# Substitutions in a helical minibinder against a DUF2258 domain protein

The target is a DUF2258 domain-containing protein from Candidatus Bathyarchaeota archaeon.

Target sequence: MINVESNIARSIHKEVICVRLSTGFVRASGYDRKVRRVLFAMLGDKLPDDAILKAAAELNKRVFEELQRRKIEKRDVIRIICDFDIKDNEIIWDWNSLKIEAYEEAAEIGAKMSALLAQMEEQDKLLEEALGKLIKIADKLREVADDMEKVINDLKKARELVPSKSA

Starting binder: DDDLEEEAEKLIEKIRKSMEKLEDLLRELREVVAIIDQGPNPKKRKKALELMEEVQEEIGDLGRDIKELRKAVKKLLKD

The two are predicted to dock like this:
């Protein structure tokens, strides 16, 4: 019954924002920091910090219990996926959507996932650096545009004070 | 003189709209980059690259408009 409503809610409730958290591939030893980092990147300018931290703690507890039950080793690669909704400035997890993928590093598939993780980390670093540079450029352009607008306004004001045409 | 002042005002308005567009694009790009951190997602990576190209184009357009505004201001200061 809950599974049927969960699927219907995702497809029918268009006014409700159904958002998916995914940590991407991460070592099992570092998932809790990654969850917090992803949530702040997605919602840090939209929700209060304590709401985000509360949601992170809720998910991390559920994930910890599941990793222990499945005997997932700290060096294994995992990916955490969980849908959530935002209601009254709080994050409401859809626990029926929680999915934890795990890949043993020693296995052939785990080795491929570990190599993919390293490649993704390098690509993410490059993208973050490019974004940071673009933001700095935009900040400088904003400063130049503001200064030029001020100059134009000052020139208009000076021309109104000087009666060069009427005198 | 009135034509130069009108041209400068039109350039300022164009620059304002371009800055808003640039800031919107950067906000969207930041959100897409955060999603890429969530795992392999070729569609989101392609979207991030497309947004970076749009940002580069808008910065180029802004640079040209700022140069034109500088020329107009210099002419207003002379005659």
């Amino acid at each position: 019954m809950i599974n049927v409503e969960s699927n219907i809610a995702r497809s029918i409730h268009k006014e409700v924002i159904c958002v998916r958290l995914s940590t991407g591939f991460v070592r099992a030893s570092g998932y809790d920091r990654k969850v917090r980092r992803v949530l702040f990147a997605m919602l840090g300018d939209k929700l209060p910090d304590d709401a985000i931290l509360k949601a992170a703690a809720e998910l991390n507890k559920r994930v910890f219990e599941e990793l222990q039950r499945r005997k997932i080793e700290k060096r294994d690669v995992i990916r955490i996926i969980c849908d959530f909704d935002i209601k009254d400035n709080e994050i409401i997890w859809d626990w029926n959507s929680l999915k934890i993928e795990a890949y043993e590093e020693a296995a052939e598939i785990g080795a491929k996932m570990s190599a993919l993780l390293a490649q993704m980390e390098e690509q993410d670093k490059l993208l973050e650096e490019a974004l940071g540079k673009l933001i700095k450029i935009a900040d400088k352009l904003r400063e130049v545009a503001d200064d030029m607008e001020k100059v134009i306004n000052d020139l208009k004001k000076a021309r109104e004070l000087v009666p060069s045409k009427s005198a | 003189d009135d034509d130069l002042e009108e041209e400068a005002e039109k350039l300022i308005e164009k620059i304002r709209k371009s800055m808003e567009k640039l800031e919107d694009l950067l906000r969207e790009l930041r959100e897409v980059v955060a999603i890429i951190d969530q795992g392999p997602n070729p569609k989101k990576r392609k979207k991030a690259l497309e947004l970076m190209e749009e940002v580069q184009e808008e910065i180029g357009d802004l640079g040209r408009d700022i140069k034109e505004l500088r020329k107009a201001v210099k002419k207003l200061l002379k005659d």

All structures and binding effects described here are computed, and only experiments could confirm them.

## Candidate 1

L29N+L62F puts a polar amide in the binder's first helix and an aromatic ring in its second. The starting design, which is the baseline, has no reliably modelled binding position, so neither leucine has known partners.

The pair is predicted to weaken binding and is dropped. Its placement is also uncertain, leaving no contacts to explain the result.

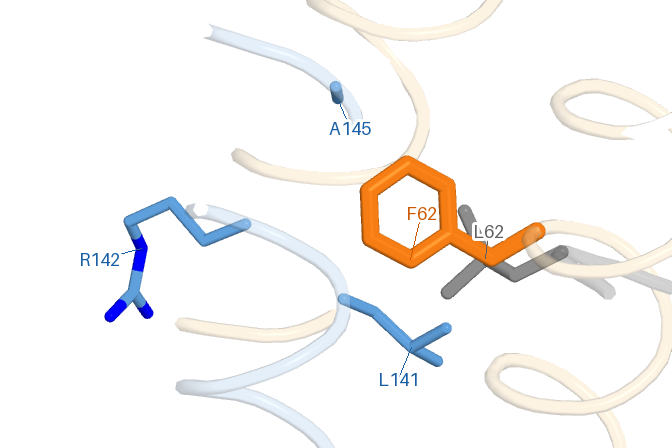
L62F near target Leu141, Arg142 and Ala145, with the old side chain gray, the new one orange and target residues blue. These views use one predicted model apiece and draw its polar contacts as dashes; the description keeps to bonds found in a majority of the models.

## Candidate 2

R16L+I59V+I66V removes a charge from the first helix and shortens two isoleucines in the second. None of these residues has established contacts.

Predicted affinity is lower, and the baseline stands. The binder still finds no definite position. Valine offers less hydrophobic surface and suits helices poorly, but its role here is unresolved.

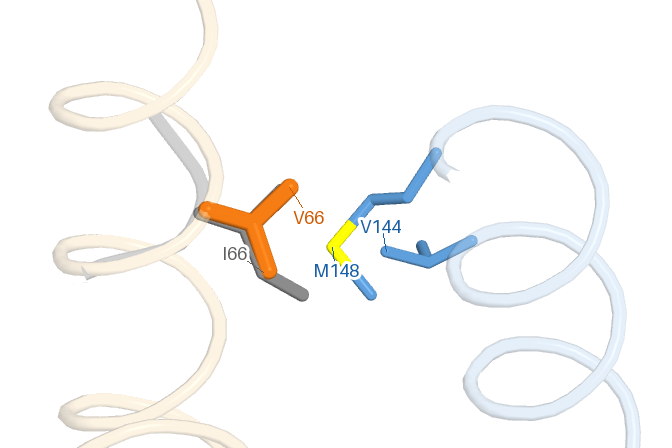
I66V near target Val144 and Met148, with the old binder overlaid on the new pose.

## Candidate 3

A8V+L26F+L69I enlarges two side chains in the first helix and moves a branch point in the second, again at positions without known partners.

This set is predicted to weaken binding and is discarded. No dependable complex emerges to show why.

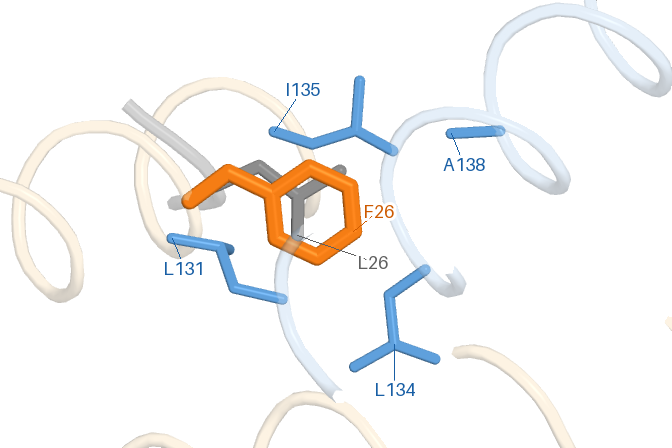
L26F beside target Leu131, Leu134, Ile135 and Ala138.

## Candidate 4

E23D+G39T+R45F+V73I alters the first helix at Glu23, the connecting loop at Gly39, and the second helix at Arg45 and Val73. Their original contacts are undefined.

Predicted affinity is higher, and the candidate becomes the baseline. The binder now has a defined position. Its Asp23 forms a salt bridge with target Arg142, Thr39 grazes Met120, Phe45 rests against Leu127, and Ile73 meets Met148, Val151 and Ile152. Hydrophobic contacts at both ends of the second helix may anchor it, although no substitution can be credited alone.

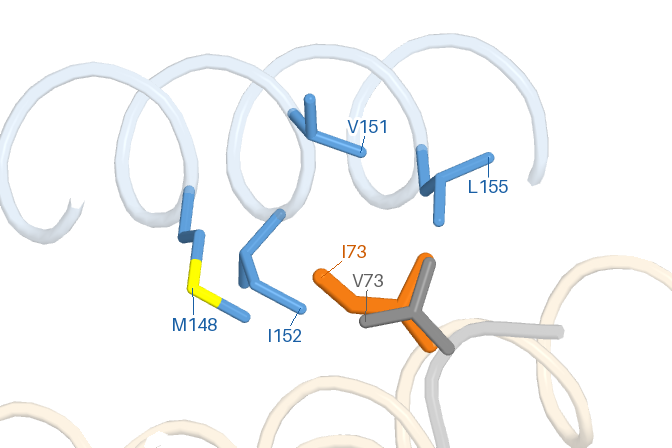
V73I beside target Met148, Val151, Ile152 and Leu155.

## Candidate 5

I12Q+D37Y+D61E follows. In the first helix, binder Ile12 lies against target Glu149 and Ile152, while Asp37 only brushes Met120. Asp61, in the second helix, has no consistent partner.

The combination is predicted to strengthen binding greatly and is carried forward. Binder Tyr37 makes a backbone hydrogen bond with target Lys34 and nestles against Lys34, Arg37, Val38, Ala41 and Asp124. Gln12 retains Ile152, and Glu61 remains unengaged.

Elsewhere, binder Arg30 gains a hydrogen bond to the target Phe40 backbone and reaches Gly44 and Asp45. Binder Leu26, Val33 and Lys44 lose their links to target Leu134, Glu128 and Asp124, respectively. The tyrosine ring, which can cover both nonpolar residues and the stems of charged ones, is a plausible but unisolated source of the gain.

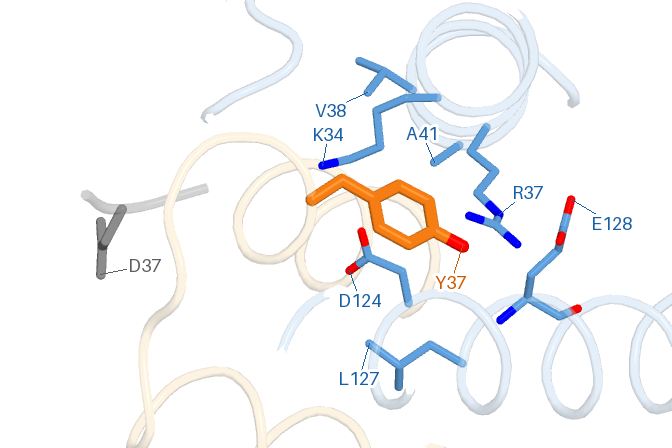
D37Y among target Lys34, Arg37, Val38, Ala41 and Asp124, with the old binder overlaid on the new pose.

## Candidate 6

M19Y+V33K+L62V changes three nonpolar contacts. Binder Met19 lies along target Arg142, Val33 touches Leu127 and Leu131, and Leu62 meets Leu141.

Predicted affinity is much lower, so the baseline is kept. The complex loses its defined arrangement. A lysine charge facing leucines and a shorter side chain at position 62 could both disrupt hydrophobic packing.

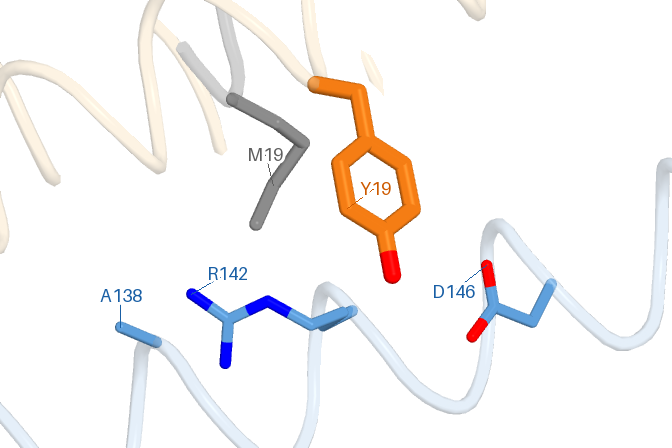
M19Y near target Ala138, Arg142 and Asp146, overlaid on the baseline pose.

## Candidate 7

In A8E+R30K+I59L+L62V, binder Ala8 starts in light contact with target Ile152. Arg30 hydrogen-bonds to the Phe40 backbone and touches Gly44, Asp45 and Ile135. Ile59 meets Ile137 and Leu141, and Leu62 also meets Leu141.

These substitutions are predicted to weaken binding sharply and are not retained. No reliable placement remains. Lysine keeps the charge but may not reproduce arginine's hydrogen-bond geometry. L62V, shared with candidate 6, is another possible cause.

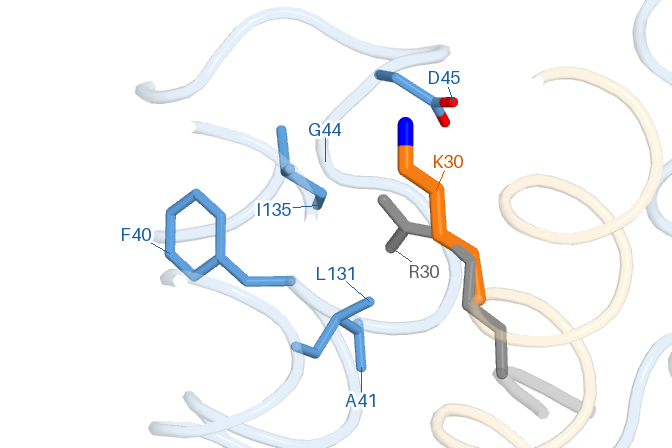
R30K near target Phe40, Gly44, Asp45 and Ile135.

## Candidate 8

I15V+L22W+P40L+A48H acts along much of the binder. Leu22 sits against target Ala138, and the loop residue Pro40 against Met120. Ile15 and Ala48 make glancing contact with Ala145 and Leu127, respectively.

Predicted affinity is far lower, and the baseline is unchanged. The pose becomes uncertain. Tryptophan and histidine may crowd the interface, while removing proline may loosen the loop.

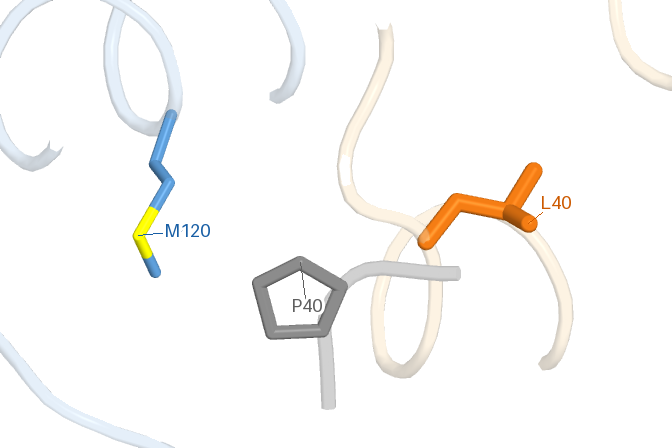
P40L near target Met120, overlaid on the baseline pose.

## Candidate 9

E9K+Y37V+L76F replaces binder Glu9, which forms a salt bridge with target Lys156, and Tyr37, which spans the patch around Lys34 and Val38. Leu76 skims Leu155 and Arg159.

The set is predicted to weaken binding substantially and is dropped. The binder can no longer be placed with confidence. Charge reversal could repel Lys156, and valine probably covers too little of the tyrosine's patch.

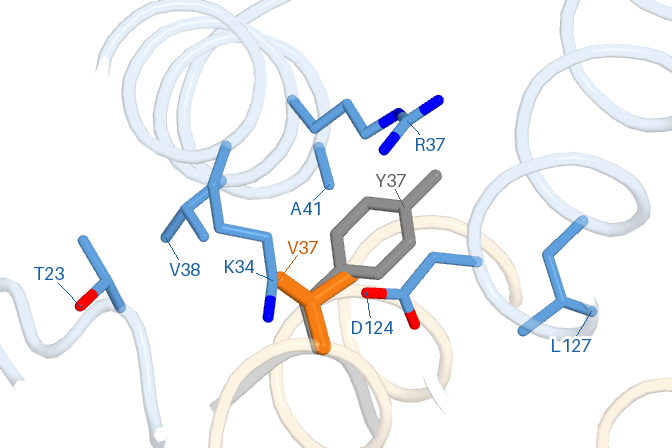
Y37V near target Lys34, Arg37, Val38, Ala41 and Asp124, overlaid on the baseline pose.

## Candidate 10

R27K+A48E+L77A affects binder Arg27, salt-bridged to target Asp45, along with Ala48 at the edge of Leu127 and Leu77 against Leu155.

The baseline stays, as predicted affinity is much lower. Without a dependable pose, the explanation is tentative: alanine removes hydrophobic bulk near the helix end, and glutamate brings charge toward a leucine.

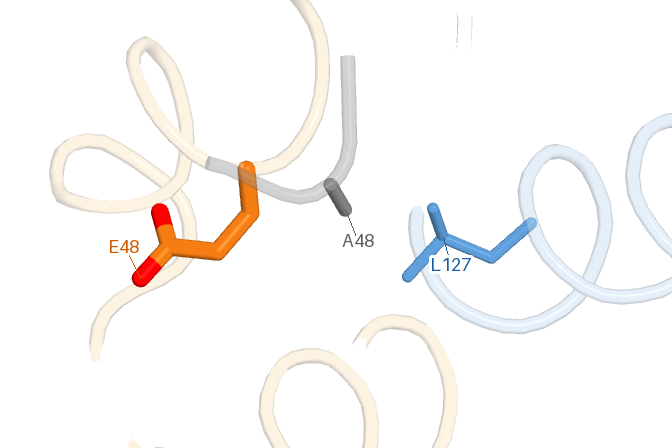
A48E near target Leu127, overlaid on the baseline pose.

## Candidate 11

E5Q+M19I+R30Q+Y37E lies entirely in the first helix. Binder Glu5 has no regular partner, Met19 touches target Arg142, and Arg30 and Tyr37 hydrogen-bond with Phe40 and Lys34, respectively.

This candidate is predicted to weaken binding severely and is set aside. Its position is unresolved. Replacing Arg30 and Tyr37 together probably undermines the binder's hold on target residues 34–45.

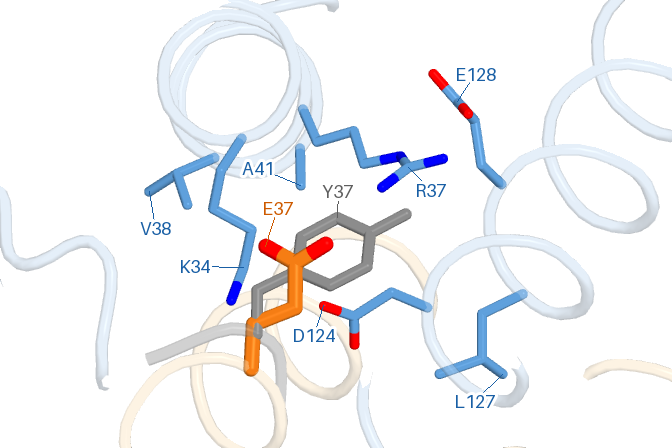
Y37E near target Lys34, Arg37, Asp124 and Glu128, overlaid on the baseline pose.

## Candidate 12

I59Q+I66Q introduces amides into the second helix. Binder Ile59 contacts target Ile137 and Leu141, and Ile66 contacts Leu141 and Met148.

The pair is predicted to strengthen binding and becomes the baseline. Gln59 keeps the isoleucine's partners and hydrogen-bonds to the target Leu134 backbone. Gln66 bonds to the Leu141 backbone while lying against Val144 and Met148. Binder Met19 also gains Leu141, while Arg16 loses its salt bridge with target Glu149.

Glutamine probably suits this hydrophobic surface because its stem preserves packing while its amide reaches the backbone. The two contributions are not separated.

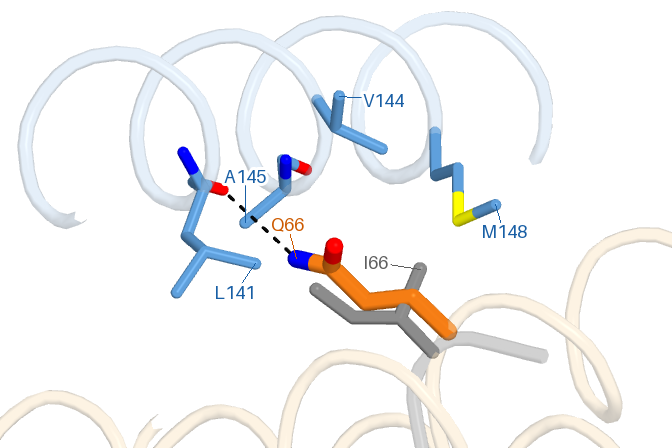
I66Q beside target Leu141, Val144, Ala145 and Met148.

## Candidate 13

I36S+L69N+D79S replaces binder Ile36, which touches target Leu127, and Leu69, which touches Met148 and Ile152. The terminal Asp79 has no lasting contact.

Predicted affinity is essentially unchanged, and the baseline is retained. Ser36 only grazes Asp124 and Leu127, Asn69 keeps Met148 alone, and Ser79 stays free. Binder Ala34 loses target Ala41. New contacts may compensate: binder Glu5 reaches target Lys156, Ala8 meets Ile152, and Gln12 hydrogen-bonds to the Ala145 backbone.

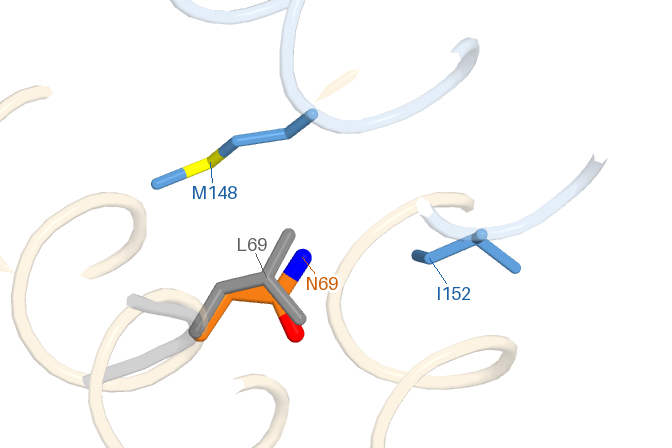
L69N beside target Met148 and Ile152.

## Candidate 14

R16N+L69N pairs the same replacement of binder Leu69, against target Met148 and Ile152, with one at Arg16, which now has no consistent partner.

Predicted affinity is far lower, and the pair is dropped. No well-defined complex remains. The contacts do not explain the contrast with candidate 13, which tolerates Asn69. Asparagine favors helices poorly, so placing one in each helix may destabilize the binder.

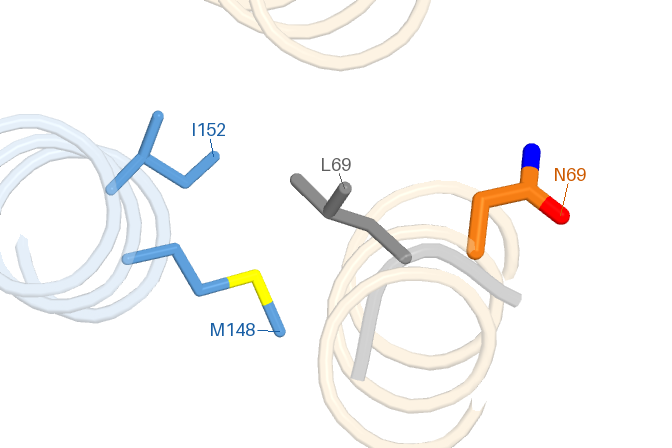
L69N near target Met148 and Ile152, overlaid on the baseline pose.

## Candidate 15

Y37R+Q59N changes binder Tyr37, whose patch now includes target Leu127, and Gln59, which bonds to the Leu134 backbone and touches Ile137 and Leu141.

The substitutions are predicted to weaken binding markedly and are not adopted. Binder Arg37 forms salt bridges with target Asp124 and Glu128, but loses most of the tyrosine's contacts and approaches the like charge of target Arg37. Asn59 keeps its packing but loses the hydrogen bond, probably for lack of reach.

Binder Ile73 gains target Val151, while Met19, Arg30 and Gln38 lose Leu141, Asp45 and Ser22, respectively. The new salt bridges apparently cannot offset these losses.

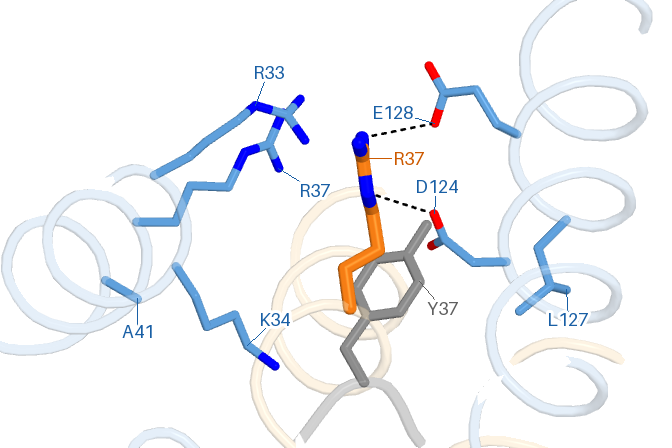
Y37R among target Lys34, Arg37, Asp124 and Glu128.

## Final design and target preferences

Candidate 12 is the best design, carrying I12Q+E23D+D37Y+G39T+R45F+I59Q+D61E+I66Q+V73I. Its interface is confidently modelled, and its predicted affinity is far higher than that of the starting design.

Final binder: DDDLEEEAEKLQEKIRKSMEKLDDLLRELREVVAIIYQTPNPKKFKKALELMEEVQEEQGELGRDQKELRKAIKKLLKD

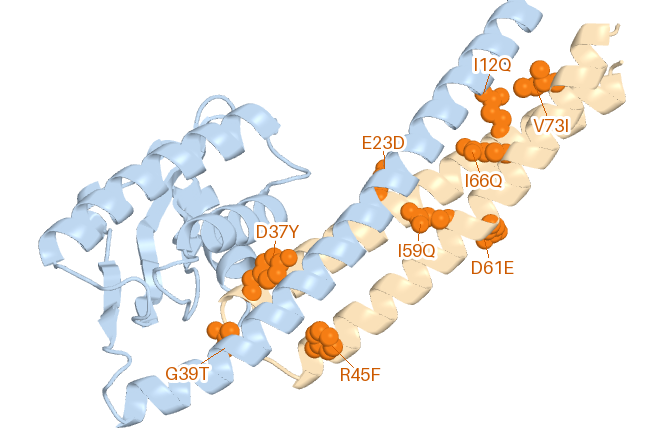
The final complex, with the target pale blue, the binder pale orange and side chains that differ from the start shown as orange spheres.

The predictions favor a hydrophobic strip along the target helix from Leu127 to Leu155. Binder Val33 and Phe45 cover Leu127, Met52 and Val55 meet Leu134, Leu62 meets Leu141, Ile73 covers Met148 and Ile152, and Leu76 and Leu77 reach Leu155. Within this strip, glutamines at binder positions 59 and 66 combine packing with hydrogen bonds to the target backbone.

Alongside it, the models favor binder Tyr37 against target Lys34, Val38 and Ala41, and Arg30 reaching the Phe40 backbone. Acidic binder residues at positions 23 and 5 complement target Arg142 and Arg159.

Because every candidate combines substitutions, these preferences remain inferences. The predictions argue against replacing binder Tyr37 or Arg30, shortening Gln59, Leu62 or Leu77, adding bulk at position 22, and introducing charge opposite the target's leucines.